Mutations of an antibody Fv against phage regulatory protein CII

The starting design is an antibody Fv whose heavy chain (HC) and light chain (LC) both rest on phage regulatory protein CII (CP76) from Betaproteobacteria. All structures are computed, and outcomes reflect predicted interface quality without experimental support.

Target: MYQDQFEAIALAIADSGKPFKLVAAHVFPDMKPASAYARLKACCSAAGDQRLSLGHLLMLMQFCERYDPLYFLCDELGLRRPRKREPDDEHEDEAVKLVEVINQAADTMNRAVRAMEQLKVRGGIRAVA

Starting design: VH: EVQLVESGAEVKKPGSSVKVSCKASGDTFDNGLNSWVRQAPGQGLEWMGGIRIFFDITNYAQKFQGRVTITADESTSTAYMELSSLRSEDTAVYYCARYYLYADPSTGKPRLRSVWGQGTTVTVSS VL: QSALTQPASVSGSLGQSVTISCTGSSSDDGDYDWGSWYQQHPGKAPNLMIYDSNRIPGVSNRFSGSKSGNTASLTISGLQAEDEADYYCSSTDSGRGLVFGGGTKLTVL

Structure prediction before any mutation:
Amino acid sequence: MYQDQFEAIALAIADSGKPFKLVAAHVFPDMKPASAYARLKACCSAAGDQRLSLGHLLMLMQFCERYDPLYFLCDELGLRRPRKREPDDEHEDEAVKLVEVINQAADTMNRAVRAMEQLKVRGGIRAVA
Amino acid sequence: EVQLVESGAEVKKPGSSVKVSCKASGDTFDNGLNSWVRQAPGQGLEWMGGIRIFFDITNYAQKFQGRVTITADESTSTAYMELSSLRSEDTAVYYCARYYLYADPSTGKPRLRSVWGQGTTVTVSS
Amino acid sequence: QSALTQPASVSGSLGQSVTISCTGSSSDDGDYDWGSWYQQHPGKAPNLMIYDSNRIPGVSNRFSGSKSGNTASLTISGLQAEDEADYYCSSTDSGRGLVFGGGTKLTVL
Repeated sequence: MYQDQFEAIALAIADSGKPFKLVAAHVFPDMKPASAYARLKACCSAAGDQRLSLGHLLMLMQFCERYDPLYFLCDELGLRRPRKREPDDEHEDEAVKLVEVINQAADTMNRAVRAMEQLKVRGGIRAVA
Repeated sequence: EVQLVESGAEVKKPGSSVKVSCKASGDTFDNGLNSWVRQAPGQGLEWMGGIRIFFDITNYAQKFQGRVTITADESTSTAYMELSSLRSEDTAVYYCARYYLYADPSTGKPRLRSVWGQGTTVTVSS
Repeated sequence: QSALTQPASVSGSLGQSVTISCTGSSSDDGDYDWGSWYQQHPGKAPNLMIYDSNRIPGVSNRFSGSKSGNTASLTISGLQAEDEADYYCSSTDSGRGLVFGGGTKLTVL
């Protein structure tokens, strides 16, 4: 569905309807506005090595009220995208399910990285994680 | 108010290329999606691709991959679509469309805007 | 699958209601921006009426959208002569672009 994690992050921001500056200030509240802006924009680009921490990604999704990065992980891992809990549902159960999906995604990614590293050792593949 | 103005009609020969421009006025920045949609005579709408200029993210419909190139000039708020190796079945009206969200001043909730250009007629004939 | 299936035509009499269906192959929870509807009069650009099953501000309340499972529906009540147009459903998949249905010609009798 998404091309990569950077597209998913960018779309969560763009389709939130919130100004980029406001999102940056919310995700990086201890930084000066210009620095937060520059850092968030760098995190939306595959160029360079700036990345959002898991905690900052969670703050971004909460503030934007969009879950594109979570859905990207689900899609890449062959998992079903979770549905959002309705306002009168048990919100706490949905949060636990989201955390479990994130943990499963992280574990699967780690196993895939290790498998790719084993293939590199066996003399073939130059892919890196 | 945002307006999209497309370049003028084109008559092209098979095998050539066409480049259609789409200039936004009254909009100096945004992170919206600039899409290209075509419609052959008597036919439905067909999405070709789009660009999010702010993020430098471009996507193409699989049907047009390899023949379409979408670019933008952020300083002029202009998007471009170039279609190469033209055939007679490429005869169509080519629309640019812009989708963007903004916070409703009274509610703070996102509101969608969709703005369409007037369409550019491209005729491919021998 | 990203194909969207609409009936080729529907008709209704003045003052009545019609419903145009749009069936896709995906019903995943968490899909954004599906169940959108465009109206197109001859010689004009399409006009977005419904986004993600919600009416666009300024669009008459005679137009309503809904979705359930893999089907989105556009309902037009109190049909008027000016409602005669082509109607397209779409899925605006975040970052992947638009997929349009084949279109439905509405004839007002």

Numbering is sequential along each chain, and residues without an HC or LC label belong to the target. CDR-H2 lies against target helices: HC Phe54 contacts Phe20, Tyr37 and Lys41, while HC Phe55 contacts Ala10, Ala14, Phe20 and Cys44. HC Arg52 rests on Leu11 and forms a salt bridge with Asp15, and HC Ile57 and HC Asn59 meet Glu7. CDR-H3 runs along Asp15 to Gly17. CDR-L3 holds the target's N-terminus, and CDR-L1 reaches residues between Arg66 and Arg83. Each candidate is made from, and compared with, the best design so far, called the template.

1. After HC L101Y, the binder is predicted to hold the target more tightly than the starting design does. The tyrosine keeps leucine's contact with Asp15, hydrogen-bonds to its backbone and reaches Gly17, although HC Ala103 loses its backbone bond to Gly17. HC Pro110 also meets Gly17, and LC Arg96 gains a salt bridge with Glu7. A ring with a polar tip plausibly suits the exposed backbone at this helix end. This candidate becomes the template.

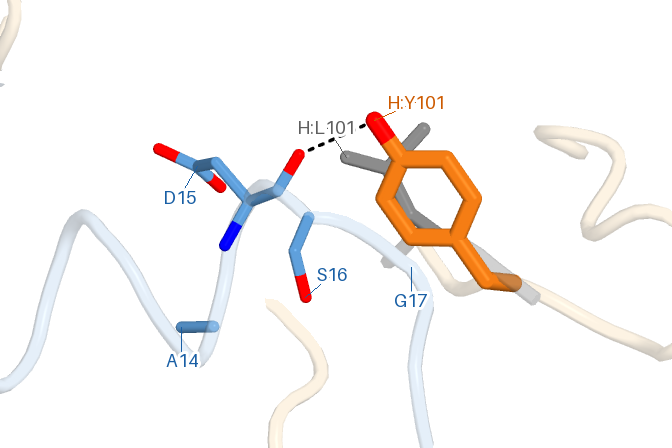
HC L101Y beside Asp15 and Gly17, with the old side chain gray, the new one orange and target residues blue. Only one of the repeated predictions is pictured each time, with dashes for its possible hydrogen bonds; the discussion ignores those that don't recur across predictions.

2. LC S94F/G95Y counts as a large loss for predicted binding. The phenylalanine gives up serine's hydrogen bond to the Met1 backbone and finds no stable partner, while the tyrosine lies against Met1, Tyr2 and Leu11. The pose shifts, and HC Tyr101 and LC Tyr32 lose their bonds to the target backbone. Added bulk may displace the Fv, though neither mutation can be blamed alone.

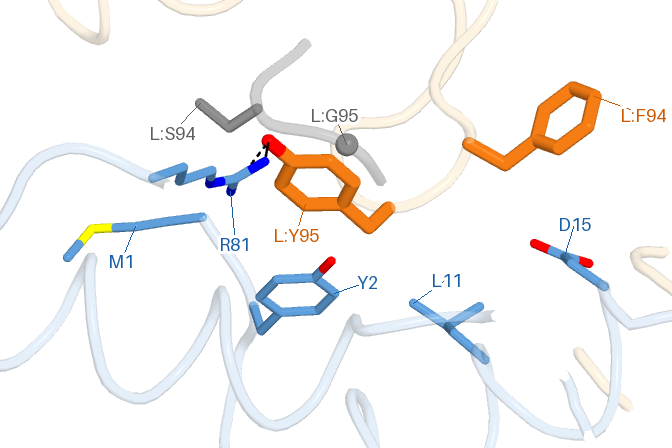
LC S94F/G95Y near Met1, Tyr2 and Leu11, with the old binder laid onto the new pose.

3. With HC F54L/I57Q, the candidate is predicted to underperform the template by a wide margin. It cannot be placed reliably, so its contacts are unknown. Removing the ring from Phe20, Tyr37 and Lys41 may be costly, as may making the side chain against Glu7 polar.

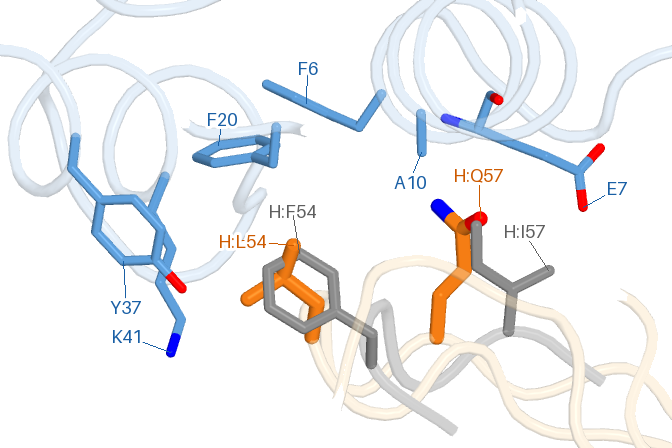
HC F54L/I57Q with Glu7, Phe20, Tyr37 and Lys41.

4. Following LC G95L, the complex shows impaired predicted binding. Leucine settles against Leu11, which glycine only grazes, but HC Tyr101 loses its bond to Asp15, and both it and HC Pro110 leave Gly17. The local hydrophobic gain seems to come at the expense of CDR-H3.

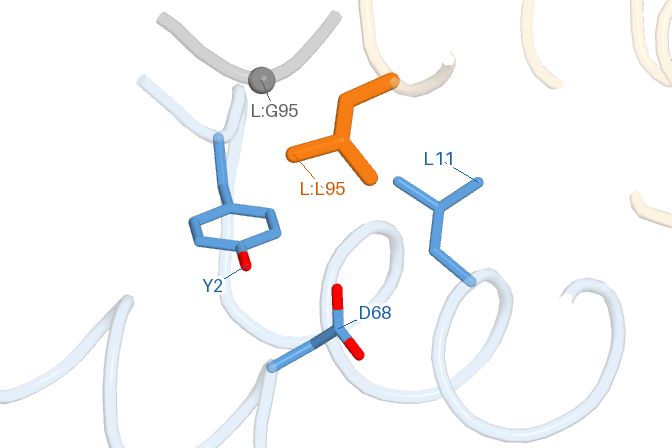
LC G95L near Tyr2 and Leu11, with the old binder laid onto the new pose.

5. In this model, HC A103Q/LC D93F appears to leave the Fv better at binding the target. Where alanine has no lasting contact, glutamine hydrogen-bonds to the Gly17 backbone and rests on Pro19. The phenylalanine lies against Asp15, replacing an aspartate that only brushes Met1. HC Thr58 gains a backbone bond to Gln3, while LC Tyr32 releases Arg66, Tyr67 and Tyr71. Either glutamine's reach or the swap of a negative charge for a ring near Asp15 could help. Both mutations join the template.

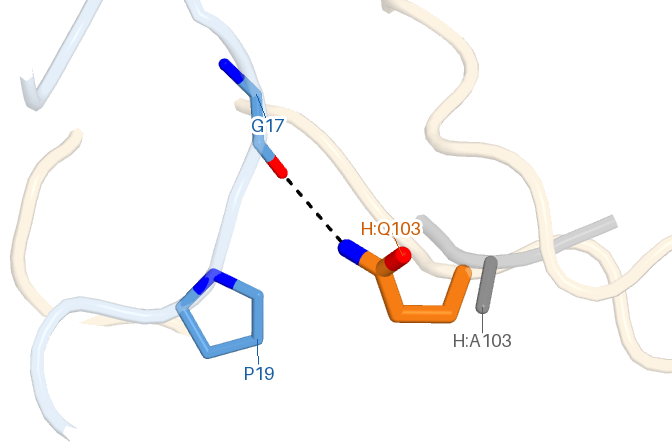
HC A103Q beside Gly17 and Pro19.

6. In terms of predicted binding, LC G95L is a large step backward from the new template. Glycine skims Met1, Tyr2 and Leu11, whereas leucine makes no stable contact, and HC Thr58 loses its bond to Gln3. The loop may need glycine's small size or backbone freedom.

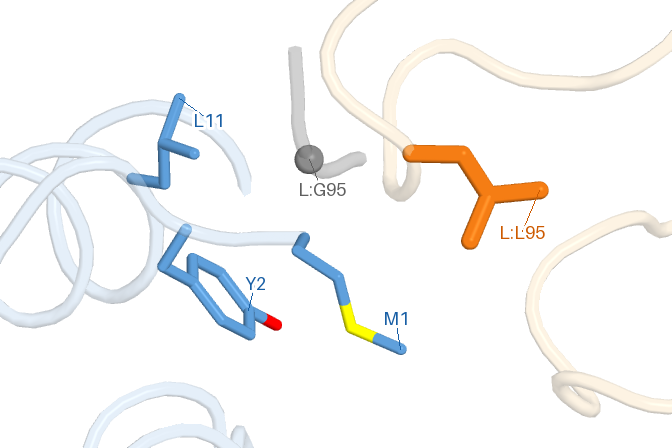
LC G95L with Met1, Tyr2 and Leu11.

7. After HC F55Y/LC G95L, the binder is expected to hold the target far more loosely than the template does. The tyrosine retains Ala10, Ile13, Ala14 and Phe20 but loses Cys44. The leucine meets Met1 and Tyr2, while LC Arg96 loses its packing against Met1 and HC Thr58 its bond to Gln3. Since LC G95L is damaging alone, the tyrosine's share is unclear.

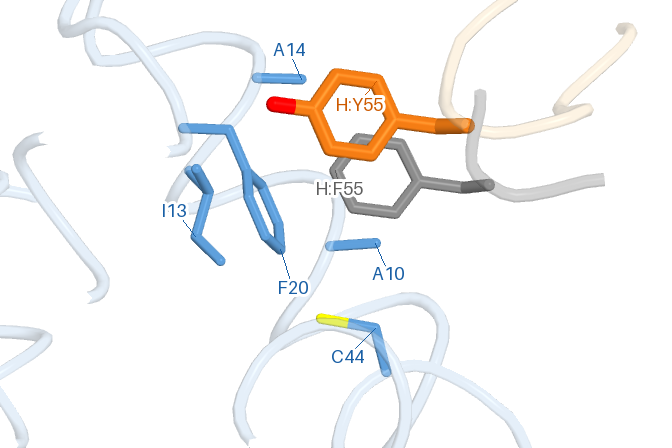
HC F55Y among Ala10, Ile13, Ala14, Phe20 and Cys44.

8. HC R52I/F55Y rates as a heavy loss for modelled binding, and no dependable pose emerges. Isoleucine cannot reproduce arginine's salt bridge with Asp15, and tyrosine brings a hydroxyl to a largely nonpolar patch. Either could contribute.

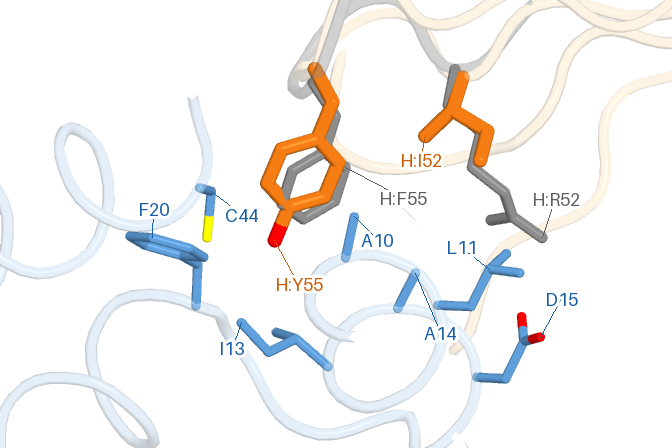
HC R52I/F55Y near Leu11, Asp15 and Phe20, laid onto the template's pose.

9. With LC D31E, the candidate is predicted to perform much like the template. The aspartate has no persistent contact in this template, whereas the longer glutamate forms a salt bridge with Arg81. The cost of desolvating both charges may offset the pairing, and the mutation is not kept.

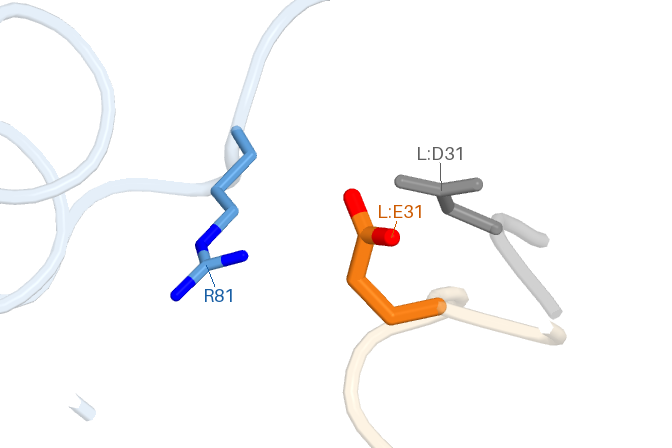
LC D31E beside Arg81.

10. Following LC P57S, the complex shows essentially unchanged predicted binding. Neither proline nor serine at this CDR-L2 position engages the target steadily, which fits the result. The template keeps proline.

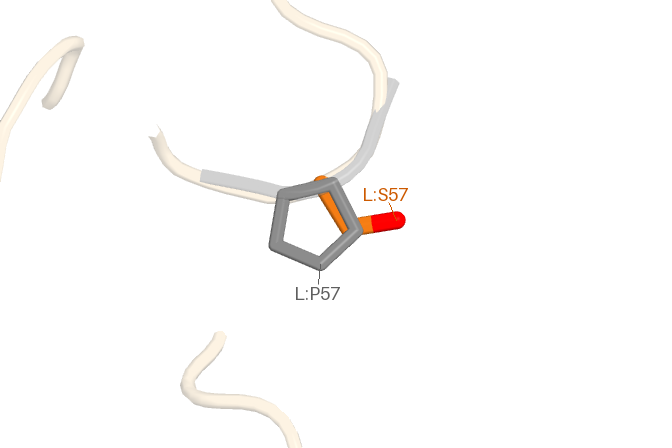
LC P57S, with no target residue close enough to draw.

11. In this model, HC F55Y/LC P57S appears to leave the Fv worse at binding. The serine again makes no stable contact. The tyrosine keeps Ala10, Ala14, Phe20 and Cys44 but loses Ile13, and the bond from HC Thr58 to Gln3 disappears. Because LC P57S is neutral alone, tyrosine is the likely cause, perhaps because its hydroxyl fits poorly among nonpolar side chains.

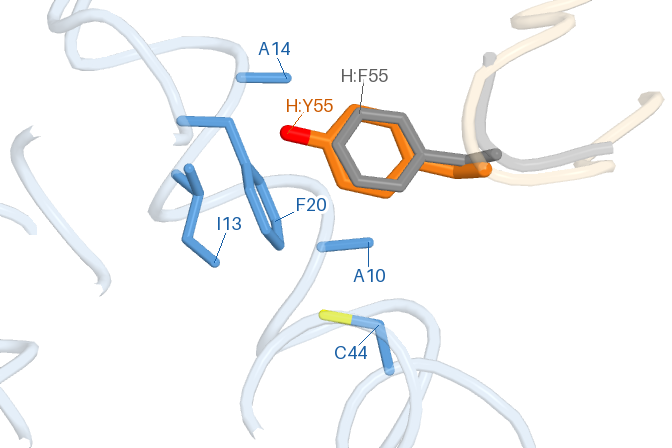
HC F55Y near Ile13, Phe20 and Cys44, with the old binder laid onto the new pose.

12. In terms of computed binding, HC I53P is neither a clear gain nor a clear loss. Neither residue makes lasting contact with the target, and CDR-H2 apparently tolerates proline's constrained backbone here. The template is unchanged.

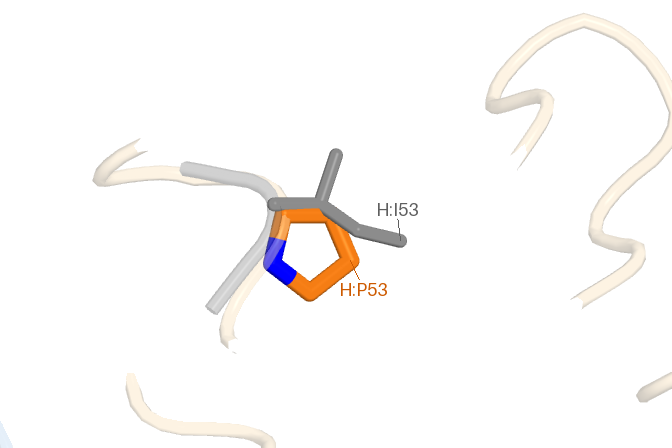
HC I53P, with no target residue near enough to show.

13. After HC R52M, the binder is predicted to hold the target about as tightly as the template does. Methionine gives up the Asp15 salt bridge, keeps Leu11 and adds Ala10. HC Asn31 gains a hydrogen bond to the Lys18 backbone, and HC Asn59 meets Gln3. These additions may compensate for the missing charge pair. Arginine stays in the template.

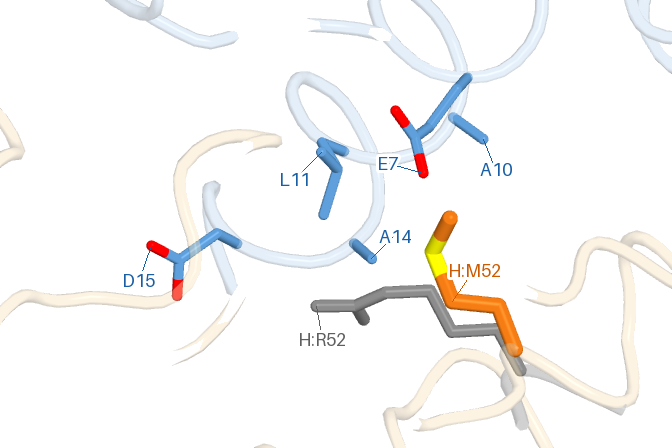
HC R52M beside Ala10, Leu11 and Asp15.

14. HC R52F/F55Y amounts to a severe loss for predicted binding. The pose is too uncertain for contacts to explain it. A rigid ring may fit beside Leu11 less readily than flexible arginine or methionine, but its effect cannot be separated from the tyrosine's.

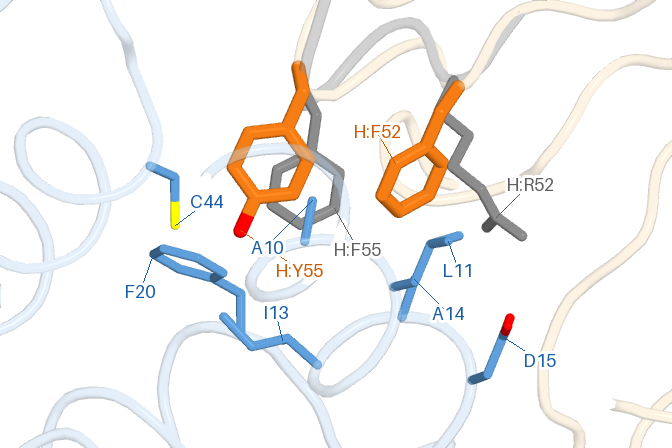
HC R52F/F55Y near Leu11, Asp15 and Phe20, laid onto the template's pose.

15. With HC F55Y/Q103I, the candidate is predicted to underperform the template. Tyrosine again loses Ile13, and HC Thr58 its bond to Gln3. Isoleucine preserves the Pro19 contact, but its side chain cannot hydrogen-bond to Gly17. Both mutations may play a part.

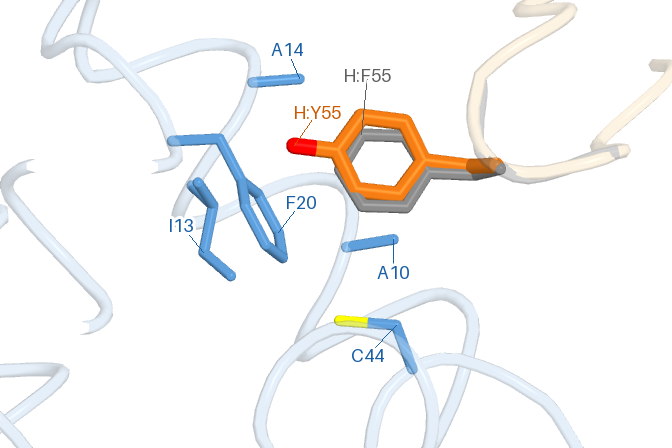
HC F55Y with Ala10, Ile13, Ala14, Phe20 and Cys44.

16. Following HC F55Y/P110L, the complex shows greatly impaired predicted binding. Tyrosine loses Cys44, and leucine contacts Lys18 in place of proline's Gly17. The pose shifts: HC Phe54 leaves Lys41, HC Ile57 moves from Glu7 to Leu11, and HC Thr58 releases Gln3. New contacts between LC Asp29 and Arg81 apparently do not make up for the disturbance to CDR-H2.

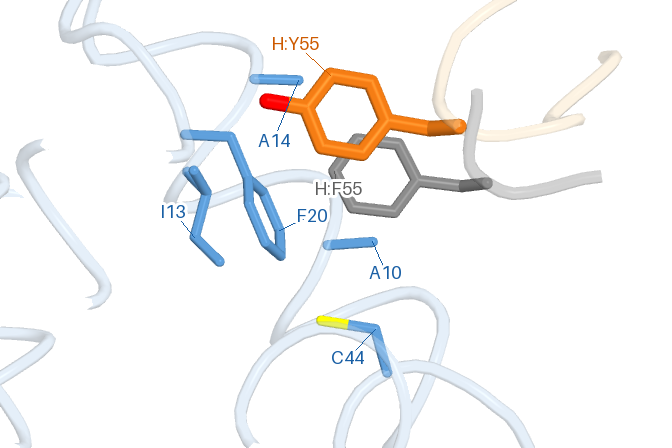
HC F55Y beside Ala10, Ile13, Ala14, Phe20 and Cys44.

The best design overall is candidate 5, carrying HC L101Y/A103Q and LC D93F. It is predicted to bind far better than the starting design, with moderate confidence in its interface.

Final design: VH: EVQLVESGAEVKKPGSSVKVSCKASGDTFDNGLNSWVRQAPGQGLEWMGGIRIFFDITNYAQKFQGRVTITADESTSTAYMELSSLRSEDTAVYYCARYYYYQDPSTGKPRLRSVWGQGTTVTVSS VL: QSALTQPASVSGSLGQSVTISCTGSSSDDGDYDWGSWYQQHPGKAPNLMIYDSNRIPGVSNRFSGSKSGNTASLTISGLQAEDEADYYCSSTFSGRGLVFGGGTKLTVL

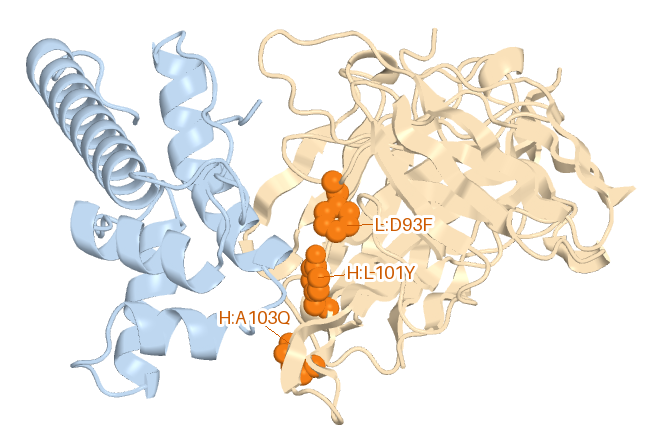
The final complex, with the target pale blue, the binder pale orange and side chains that differ from the start as orange spheres.

The predictions favor an interface built on CDR-H2, with HC Phe54 against Phe20, Tyr37 and Lys41, and HC Phe55 on the nonpolar patch of Ala10, Ile13, Ala14, Phe20 and Cys44. HC position 52 accepts a long, flexible side chain over Leu11, charged or not. In CDR-H3, they favor side chains that hydrogen-bond to the target backbone: HC Tyr101 at Asp15 and HC Gln103 at Gly17, the latter introduced only together with LC Phe93. At the target's N-terminus, they favor keeping LC Gly95 beside the contact-making LC Arg96.

The changes to avoid are bulk at LC position 95 and, most likely, tyrosine at HC position 55, which fares worse in every pairing although it is never tested alone. Losing the backbone bond from HC Thr58 to Gln3 repeatedly accompanies weaker predicted binding, whereas an added salt bridge to Arg81 brings no evident gain.